Refining a nanobody against PAAR, swap by swap

The starting design is a nanobody that sits across strands and neighbouring loops of its target, PAAR, using its three CDR loops and part of its framework. Residues are numbered sequentially along each chain, not by an antibody scheme.

Target: MSSRPVIQGRAQILIGDTTSHGGVVISGSPTTTVEGRPIARVGDMVTCPLCKPHVFPIIEGLGAFTDNYMAVALHGHKIGCGATLIASSNSREE

Starting design: QLQLVETGGGLVKPGGSLRLSCVVSGFTSSNAVSAWVRQAPGKELEWVSTILPRYGMIYYEDSVRGRFTISTDNAKNTLYLQMSSLKPEDTAVYYCARQDVDSGSGFFGSGPWGQGTQVTVSS

Predicted starting complex, target first:
């Protein structure tokens, strides 16, 4: 059974997931978790080892699905430096 | 309310050292990102260093790497910037910034800023 919701073919992003630049999602929902990890939304904070100042908000999400009024972030959505979010691999349909 | 007070600036000769302090009061958080930025005369704000103590992550602008050290003392709600091997191009007003990691977006450039502390490196 997949432990992570998939919305419109994209897995939901959680704290601890990475980016295409090697960054890490470090903030998320105060209330909503998946796998015991807060879900990430537009506005949540992400590190970036490549781009100054090395912290950026998530800037892209699915507006139809919100958590505490912030659009949820999915695999492939972007952060402020242009990196894309990567859901941890449960790629065997988890 | 959140307040930031920078101190420790002054006039030093090239090669000298200074330690800047930023005392944070008001709103407290155990999970913060903090930074130093600076503004030289006639220039835009320039990012200097970022620290995320909870995650053990520290970043430096290339021009200060190896010369500046950012650190925190959570018990005193204080952010530090130890500067050594100072150069004339380090002359600027230095500001600290802080954001709760869990409270949202807009860390760099959105403030709040303190009054800043002037560092002047001149022979």
């Amino acid at each position: 059974m997949s432990s992570r919701p998939v919305i419109q073919g994209r897995a939901q992003i959680l704290i601890g997931d990475t980016t295409s630049h090697g960054g890490v999602v470090i903030s998320g929902s105060p209330t909503t978790t998946v796998e015991g990890r807060p879900i990430a939304r537009v506005g949540d904070m992400v590190t970036c080892p490549l781009c100054k100042p090395h912290v950026f908000p998530i800037i892209e999400g699915l507006g139809a699905f919100t958590d505490n009024y912030m659009a949820v972030a999915l695999h492939g959505h972007k952060i402020g430096c242009g990196a894309t979010l990567i859901a941890s691999s449960n790629s065997r349909e988890e | 309310q959140l307040q930031l007070v920078e101190t420790g600036g002054g006039l030093v000769k090239p090669g000298g050292s200074l330690r800047l302090s930023c005392v944070v009061s008001g709103f407290t958080s155990s999970n913060a990102v903090s930074a130093w930025v600076r503004q030289a005369p006639g220039k835009e704000l320039e990012w200097v260093s970022t620290i995320l103590p909870r995650y053990g992550m520290i970043y430096y602008e290339d021009s200060v790497r190896g010369r500046f050290t950012i650190s925190t003392d959570n018990a005193k709600n204080t952010l530090y910037l130890q500067m050594s091997s100072l150069k004339p191009e380090d002359t600027a007003v230095y500001y600290c910034a802080r954001q709760d990691v869990d409270s949202g977006s807009g860390f760099f450039g959105s403030g709040p800023w303190g009054q800043g502390t002037q560092v002047t490196v001149s022979s």

On the target's strands, binder V33 rests against M45 and V55, binder L52 against V55, and binder M57 against T47. The target's K52–P53–H54 loop lies against framework W47, while binder T50 hydrogen-bonds to the P53 backbone, binder Y59 leans on H54, and binder E61 forms a salt bridge with K52. At another loop, binder Y55 covers target I26 and hydrogen-bonds to its backbone. Binder V101 spans target I26 and M45 and makes a backbone hydrogen bond to target S27.

Every structure and effect on binding here is a computed estimate, presumably reasonable but never measured. Each round starts from the incumbent, the best design so far.

The first round tries S105→G in CDR3, which is predicted to make the nanobody a better binder than the starting design. The serine only grazes target G43 and P57, whereas glycine forms a backbone-to-backbone hydrogen bond with G43. Dropping the side chain probably lets the loop approach the strand, or bend as the bond requires. G105 is carried forward.

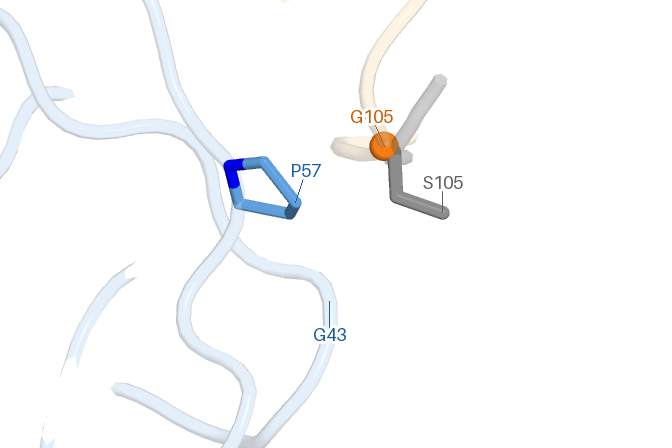
S105→G beside target G43 and P57, with the old side chain in gray, the new residue in orange and the target in blue. Dashes in these pictures mark polar contacts in a single prediction; a bond that most other predictions lack is treated as absent in the text.

Next comes V33→A + L52→I, a probable large impairment. In CDR1, alanine no longer reaches target M45 as valine does. In CDR2, isoleucine keeps leucine's contact with target I26 and adds target V55. Lost packing on the methionine is a plausible cause, though neither swap is tested alone. The incumbent stays.

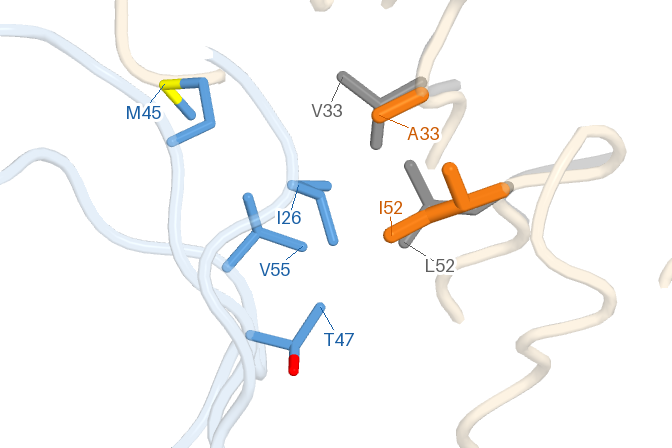
V33→A + L52→I with target I26, M45, T47 and V55.

Predicted binding by the L52→F variant trails far behind the incumbent's. Leucine lies against target I26, but with phenylalanine the nanobody cannot be placed reliably, so there are no new contacts to read. The rigid ring may be too bulky for this space. L52 remains.

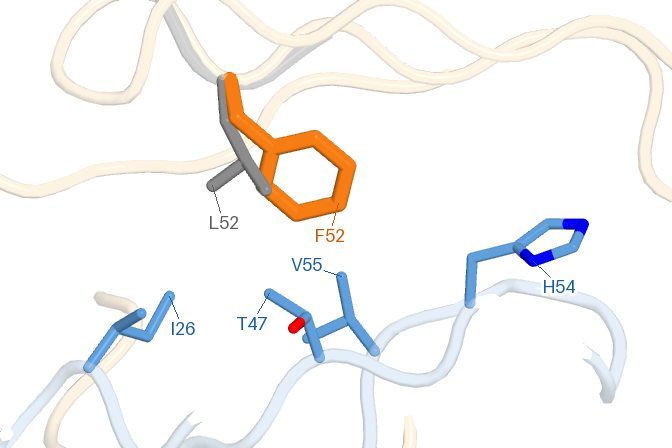
L52→F laid onto the earlier design's pose, near target I26, T47, H54 and V55.

Once R54→N + D102→S is made, the binder is expected to grip PAAR about as tightly as the incumbent does. CDR2 position 54 has no lasting contact with either residue in place, and CDR3 position 102 only brushes target S27 before and after. These peripheral charges seem to matter little, at least when removed together. Neither swap is kept.

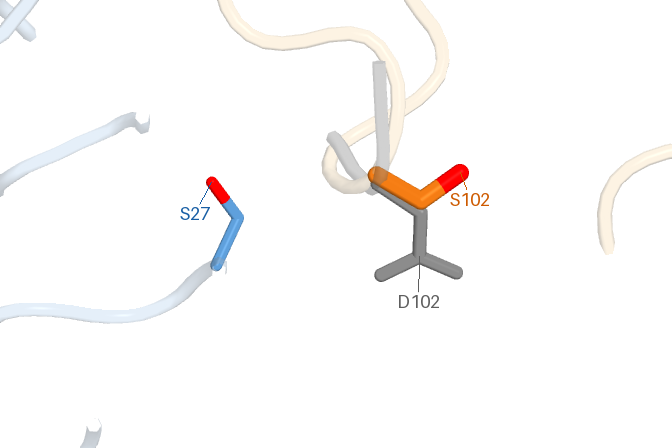
D102→S next to target S27.

With M57→L + F108→L, the binder is predicted to be tighter than the incumbent. In CDR2, leucine makes lighter contact with target T47 than methionine does. In CDR3, L108 sits against target P53 just as phenylalanine does. These contacts do not explain the gain, and neither swap can be credited alone. Both enter the incumbent.

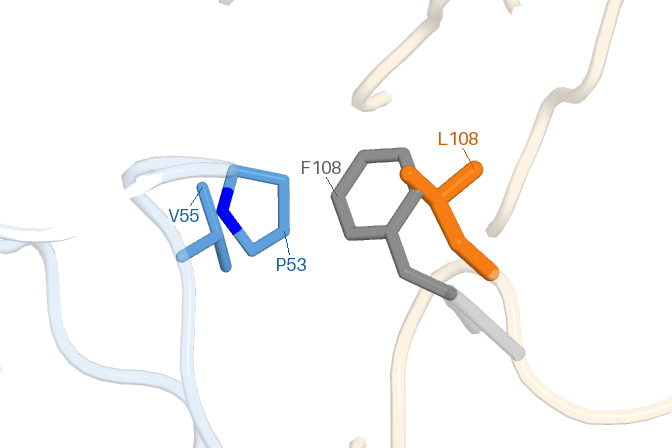
F108→L with target P53 and V55.

With R54→N on its own, binding is expected to stay level with the incumbent's. Neither arginine nor asparagine engages the target steadily, which agrees with the earlier paired round and suggests that this positive charge contributes little. R54 stays.

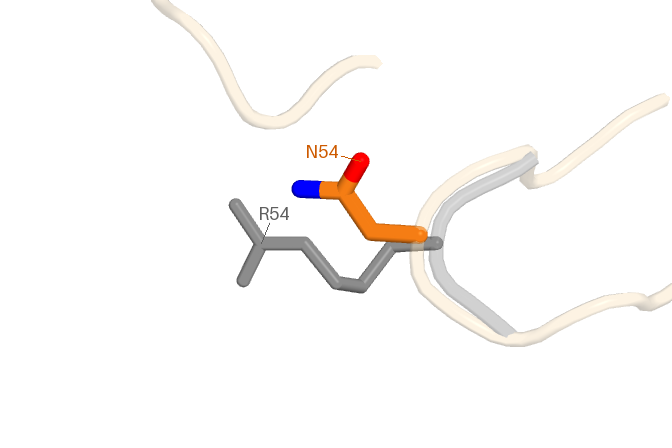
R54→N, with no target residue near enough to draw.

Relative to the incumbent, Y59→Q is predicted to give a poorer binder. Glutamine still lies against target H54, and nearby binder L57 now settles onto target T47. The contact with histidine survives, but its character changes: a flexible amide probably supports the ring less well than tyrosine's broad, flat face. The swap is dropped.

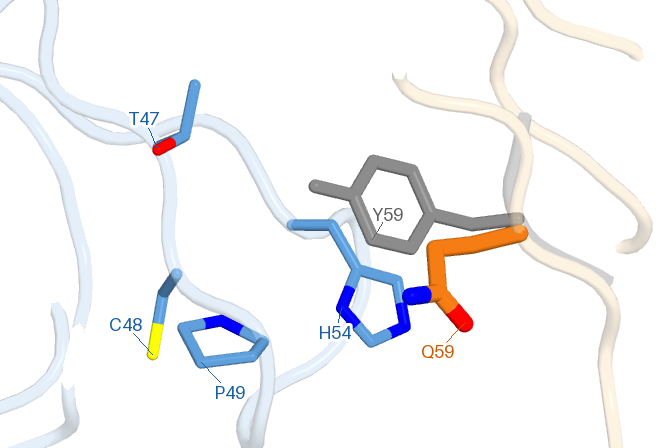
Y59→Q among target T47, C48, P49 and H54.

Y55→F, also in CDR2, is a probable wash. Phenylalanine retains the packing on target I26 but lacks the hydroxyl that hydrogen-bonds to its backbone. Since so little changes in the prediction, the ring appears to do most of the work; an exposed hydrogen bond often gains little over bonding to water. The incumbent keeps tyrosine.

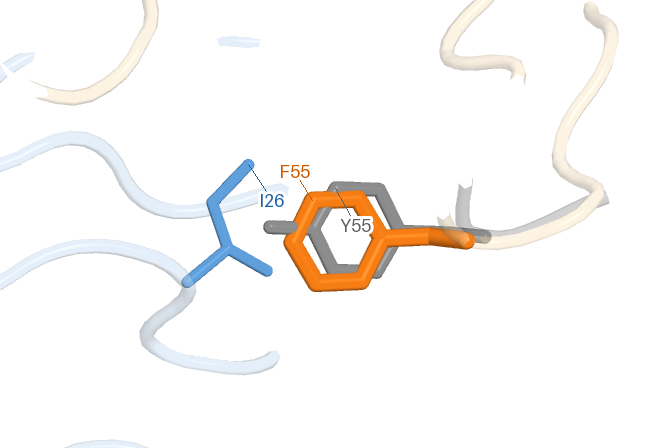
Y55→F against target I26.

Modelled binding by the Q99→G + G105→S variant falls far short of the incumbent's. Glycine at 99 gives up glutamine's packing on target M45. Serine at 105 loses the backbone bond to target G43 and merely skims M45. Binder V33 also leaves M45, although binder E61 gains packing on target K52. The first round suggests that restoring serine accounts for some of the loss, but the share due to Q99→G is not isolated. Both are discarded.

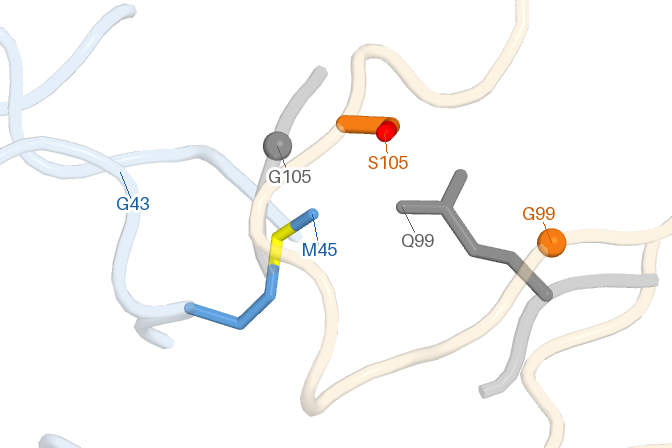
Q99→G + G105→S with target G43 and M45.

Once Y59→H is made, the binder is predicted to hold PAAR far more loosely than the incumbent does. Tyrosine rests on target H54, while the histidine variant yields no trustworthy arrangement of the complex. Aromatic character alone seems insufficient, perhaps because histidine is smaller and more polar. Y59 is retained.

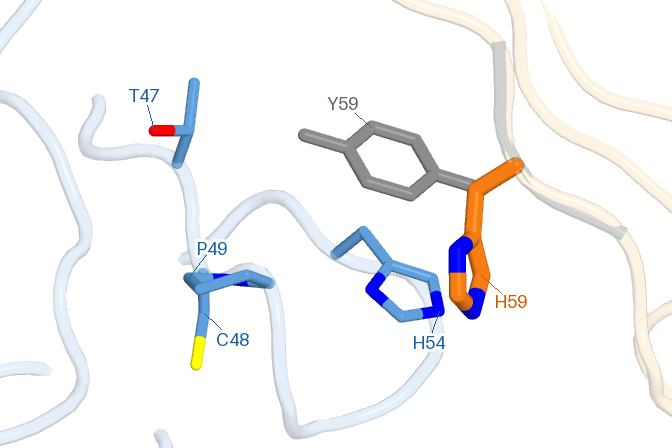
Y59→H laid onto the earlier design's pose, near target T47, C48, P49 and H54.

With Y59→L, the binder is computed to be much looser than the incumbent. Its position on the target is again uncertain, so the fate of the contact with target H54 is unknown. Glutamine, histidine and leucine all fall short, which suggests that tyrosine's size and shape, and possibly its hydroxyl, matter more than hydrophobicity alone. The incumbent stands.

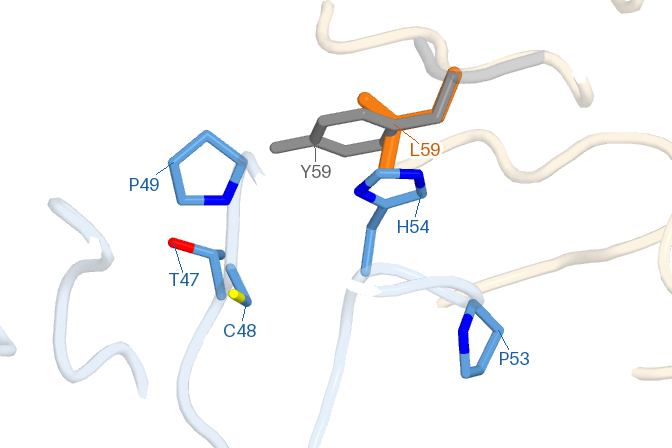
Y59→L laid onto the earlier design's pose, near target T47, C48, P49, P53 and H54.

With G109→E in CDR3, binding is expected to increase over the incumbent's. Glycine makes no persistent contact, and glutamate only grazes target P57. The clearer change is at binder F107, which now lies against target P53 and V55. No salt bridge appears, so the benefit may be indirect: replacing a flexible glycine could favor a loop shape that presents the ring to this nonpolar patch. E109 is carried forward.

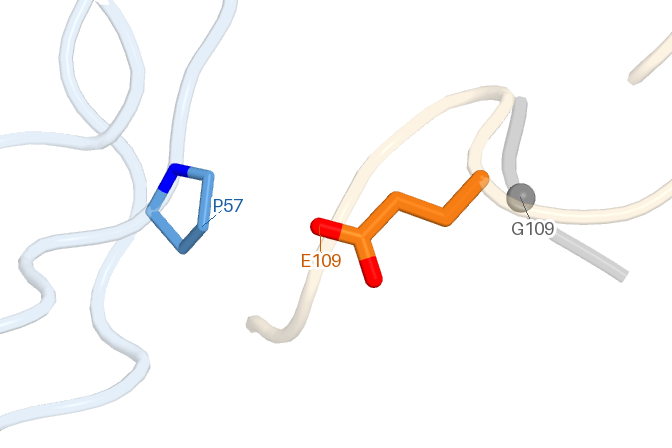
G109→E beside target P57.

G104→S is predicted to make the nanobody a poorer binder than this new incumbent. Glycine lightly touches target G43 and M45, and serine lightly touches target G43 and M70. Further along CDR3, Q99 comes off target M45 and F107 comes off target P53. Even a small side chain here seems to disturb the rest of the loop. G104 stays.

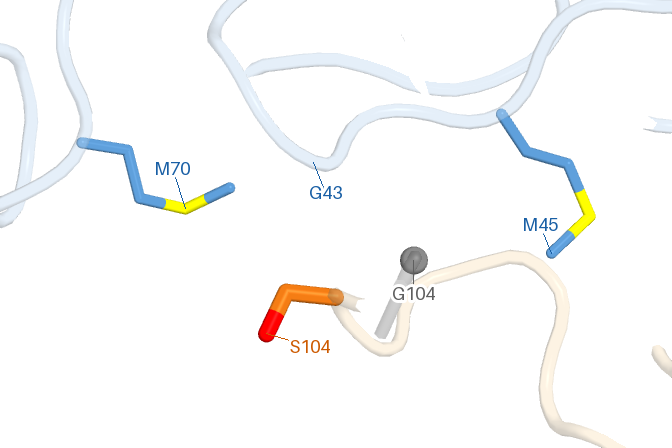
G104→S with target G43, M45 and M70.

V101→F is a probable severe impairment. Valine bridges target I26 and M45, whereas phenylalanine leaves I26 and spreads over target G43, M45, F56 and P57. Meanwhile binder V33 loses M45, binder L52 loses I26, and binder Y55 loses its hydrogen bond to the I26 backbone. The ring apparently finds room by shifting the nanobody, gaining contacts at its neighbours' expense. V101 is kept.

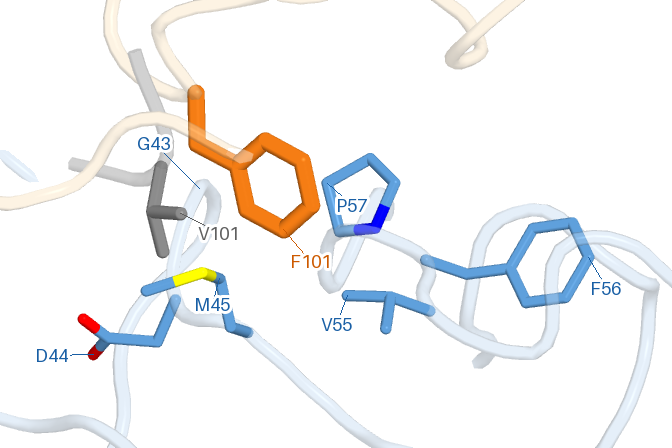
V101→F with the old binder laid onto the new pose, near target G43, D44, M45, V55, F56 and P57.

Predicted binding by the Y55→V + G105→N variant lags far behind the incumbent's. The short valine scarcely reaches target I26, losing both tyrosine's packing and its hydrogen bond. Asparagine forfeits the backbone bond to target G43 and only brushes target M45 and P57. Binder V33 and Q99 also lose M45. Either swap could be costly, and this round cannot separate them. Neither is adopted.

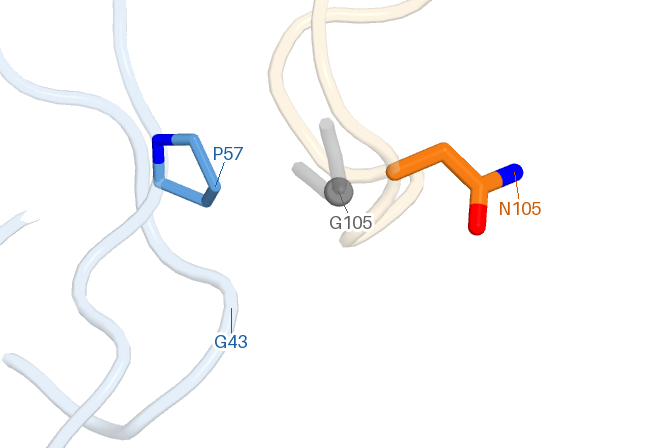
G105→N near target G43 and P57.

Once T50→V is made in CDR2, the expected grip is far weaker than the incumbent's. Threonine hydrogen-bonds to the backbone of target P53, and the valine variant has no dependable placement. Valine is nearly the same shape, with a methyl in place of the hydroxyl, so losing that bond is the likely cause. Unlike the hydroxyl of binder Y55, this one appears important. T50 remains.

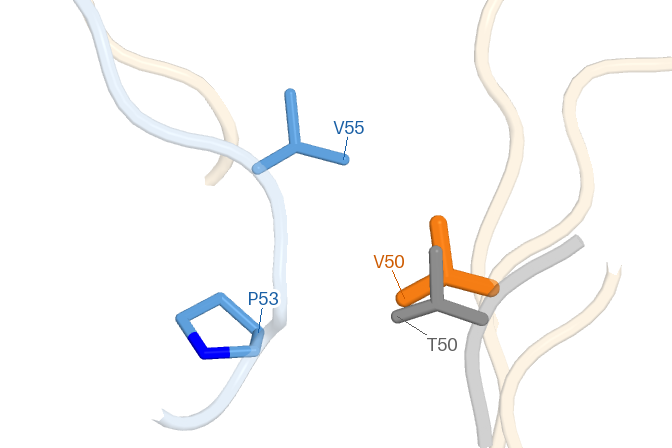
T50→V with target P53 and V55.

With F107→P, the binder is modelled as much looser than the incumbent. Phenylalanine covers target P53 and V55, while proline meets target P57 instead. Binder V33 loses target M45, and binder L52 loses target I26. Proline both removes the aromatic surface and constrains the backbone, and either could unsettle the interface. The swap is set aside.

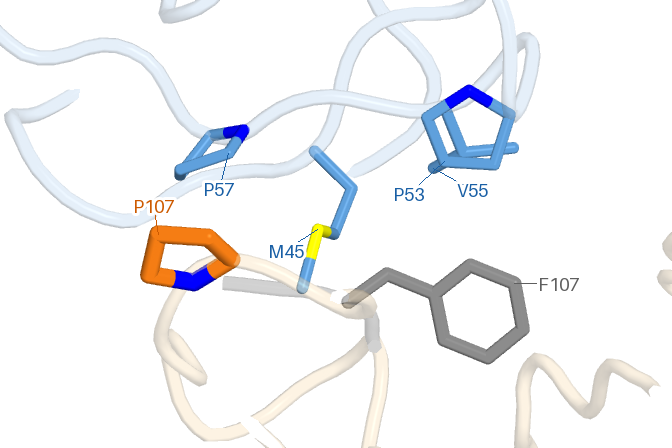
F107→P among target M45, P53, V55 and P57.

With F107→G, binding is expected to drop sharply relative to the incumbent's. The packing on target P53 and V55 gives way to faint contact with target M45 and P57, and binder L52 again loses target I26. Flexible glycine and rigid proline both fare badly, pointing to the missing ring as the shared cause. F107 stays.

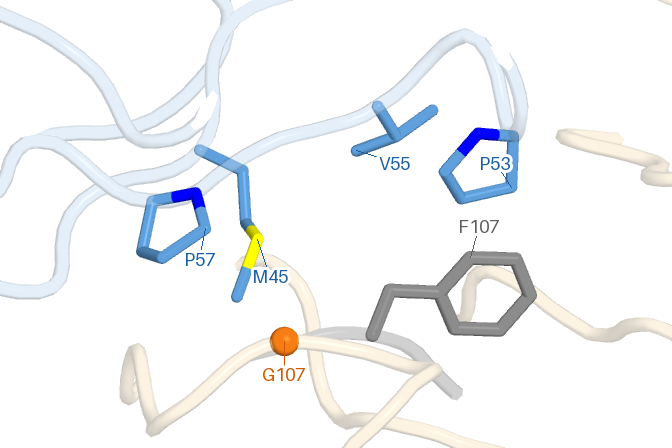
F107→G among target M45, P53, V55 and P57.

The best design overall carries M57→L + S105→G + F108→L + G109→E. It is predicted to bind far better than the starting design, and its interface is modelled with confidence.

Final design: QLQLVETGGGLVKPGGSLRLSCVVSGFTSSNAVSAWVRQAPGKELEWVSTILPRYGLIYYEDSVRGRFTISTDNAKNTLYLQMSSLKPEDTAVYYCARQDVDSGGGFLESGPWGQGTQVTVSS

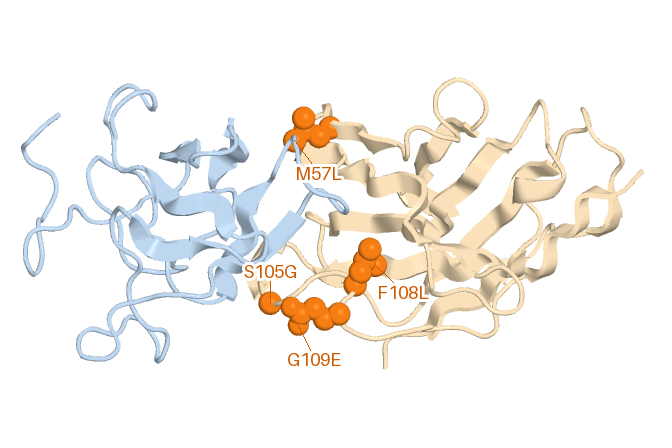
The whole final complex, with the target in pale blue, the binder in pale orange and the side chains that differ from the start as orange spheres.

The predictions favor a binder that covers PAAR's nonpolar side chains with closely fitted ones of its own. Binder V33, Q99 and V101 surround target M45, while binder L52, Y55 and V101 meet target I26. Positions 52 and 101 suit their moderate aliphatic side chains, and phenylalanine is strongly disfavored at both. Rings belong elsewhere: tyrosine or phenylalanine at binder 55, tyrosine at binder 59 against target H54, and phenylalanine at binder 107 over target P53 and V55. Framework W47 and E61 also engage the target's K52 loop, though neither is varied.

The favored polar contacts reach the target's backbone, through the hydroxyl of binder T50 to P53 and the backbone of binder G105 to G43. In the binder, the predictions prefer glycine at 104 and 105, glutamate over glycine at 109, and the leucines at 57 and 108 as a pair, while 54 and 102 appear tolerant of the swaps tried. They argue against adding side chains at 104 or 105, removing the T50 hydroxyl, replacing the rings at 59 or 107, and adding bulk that pulls neighbouring residues off target I26 and M45.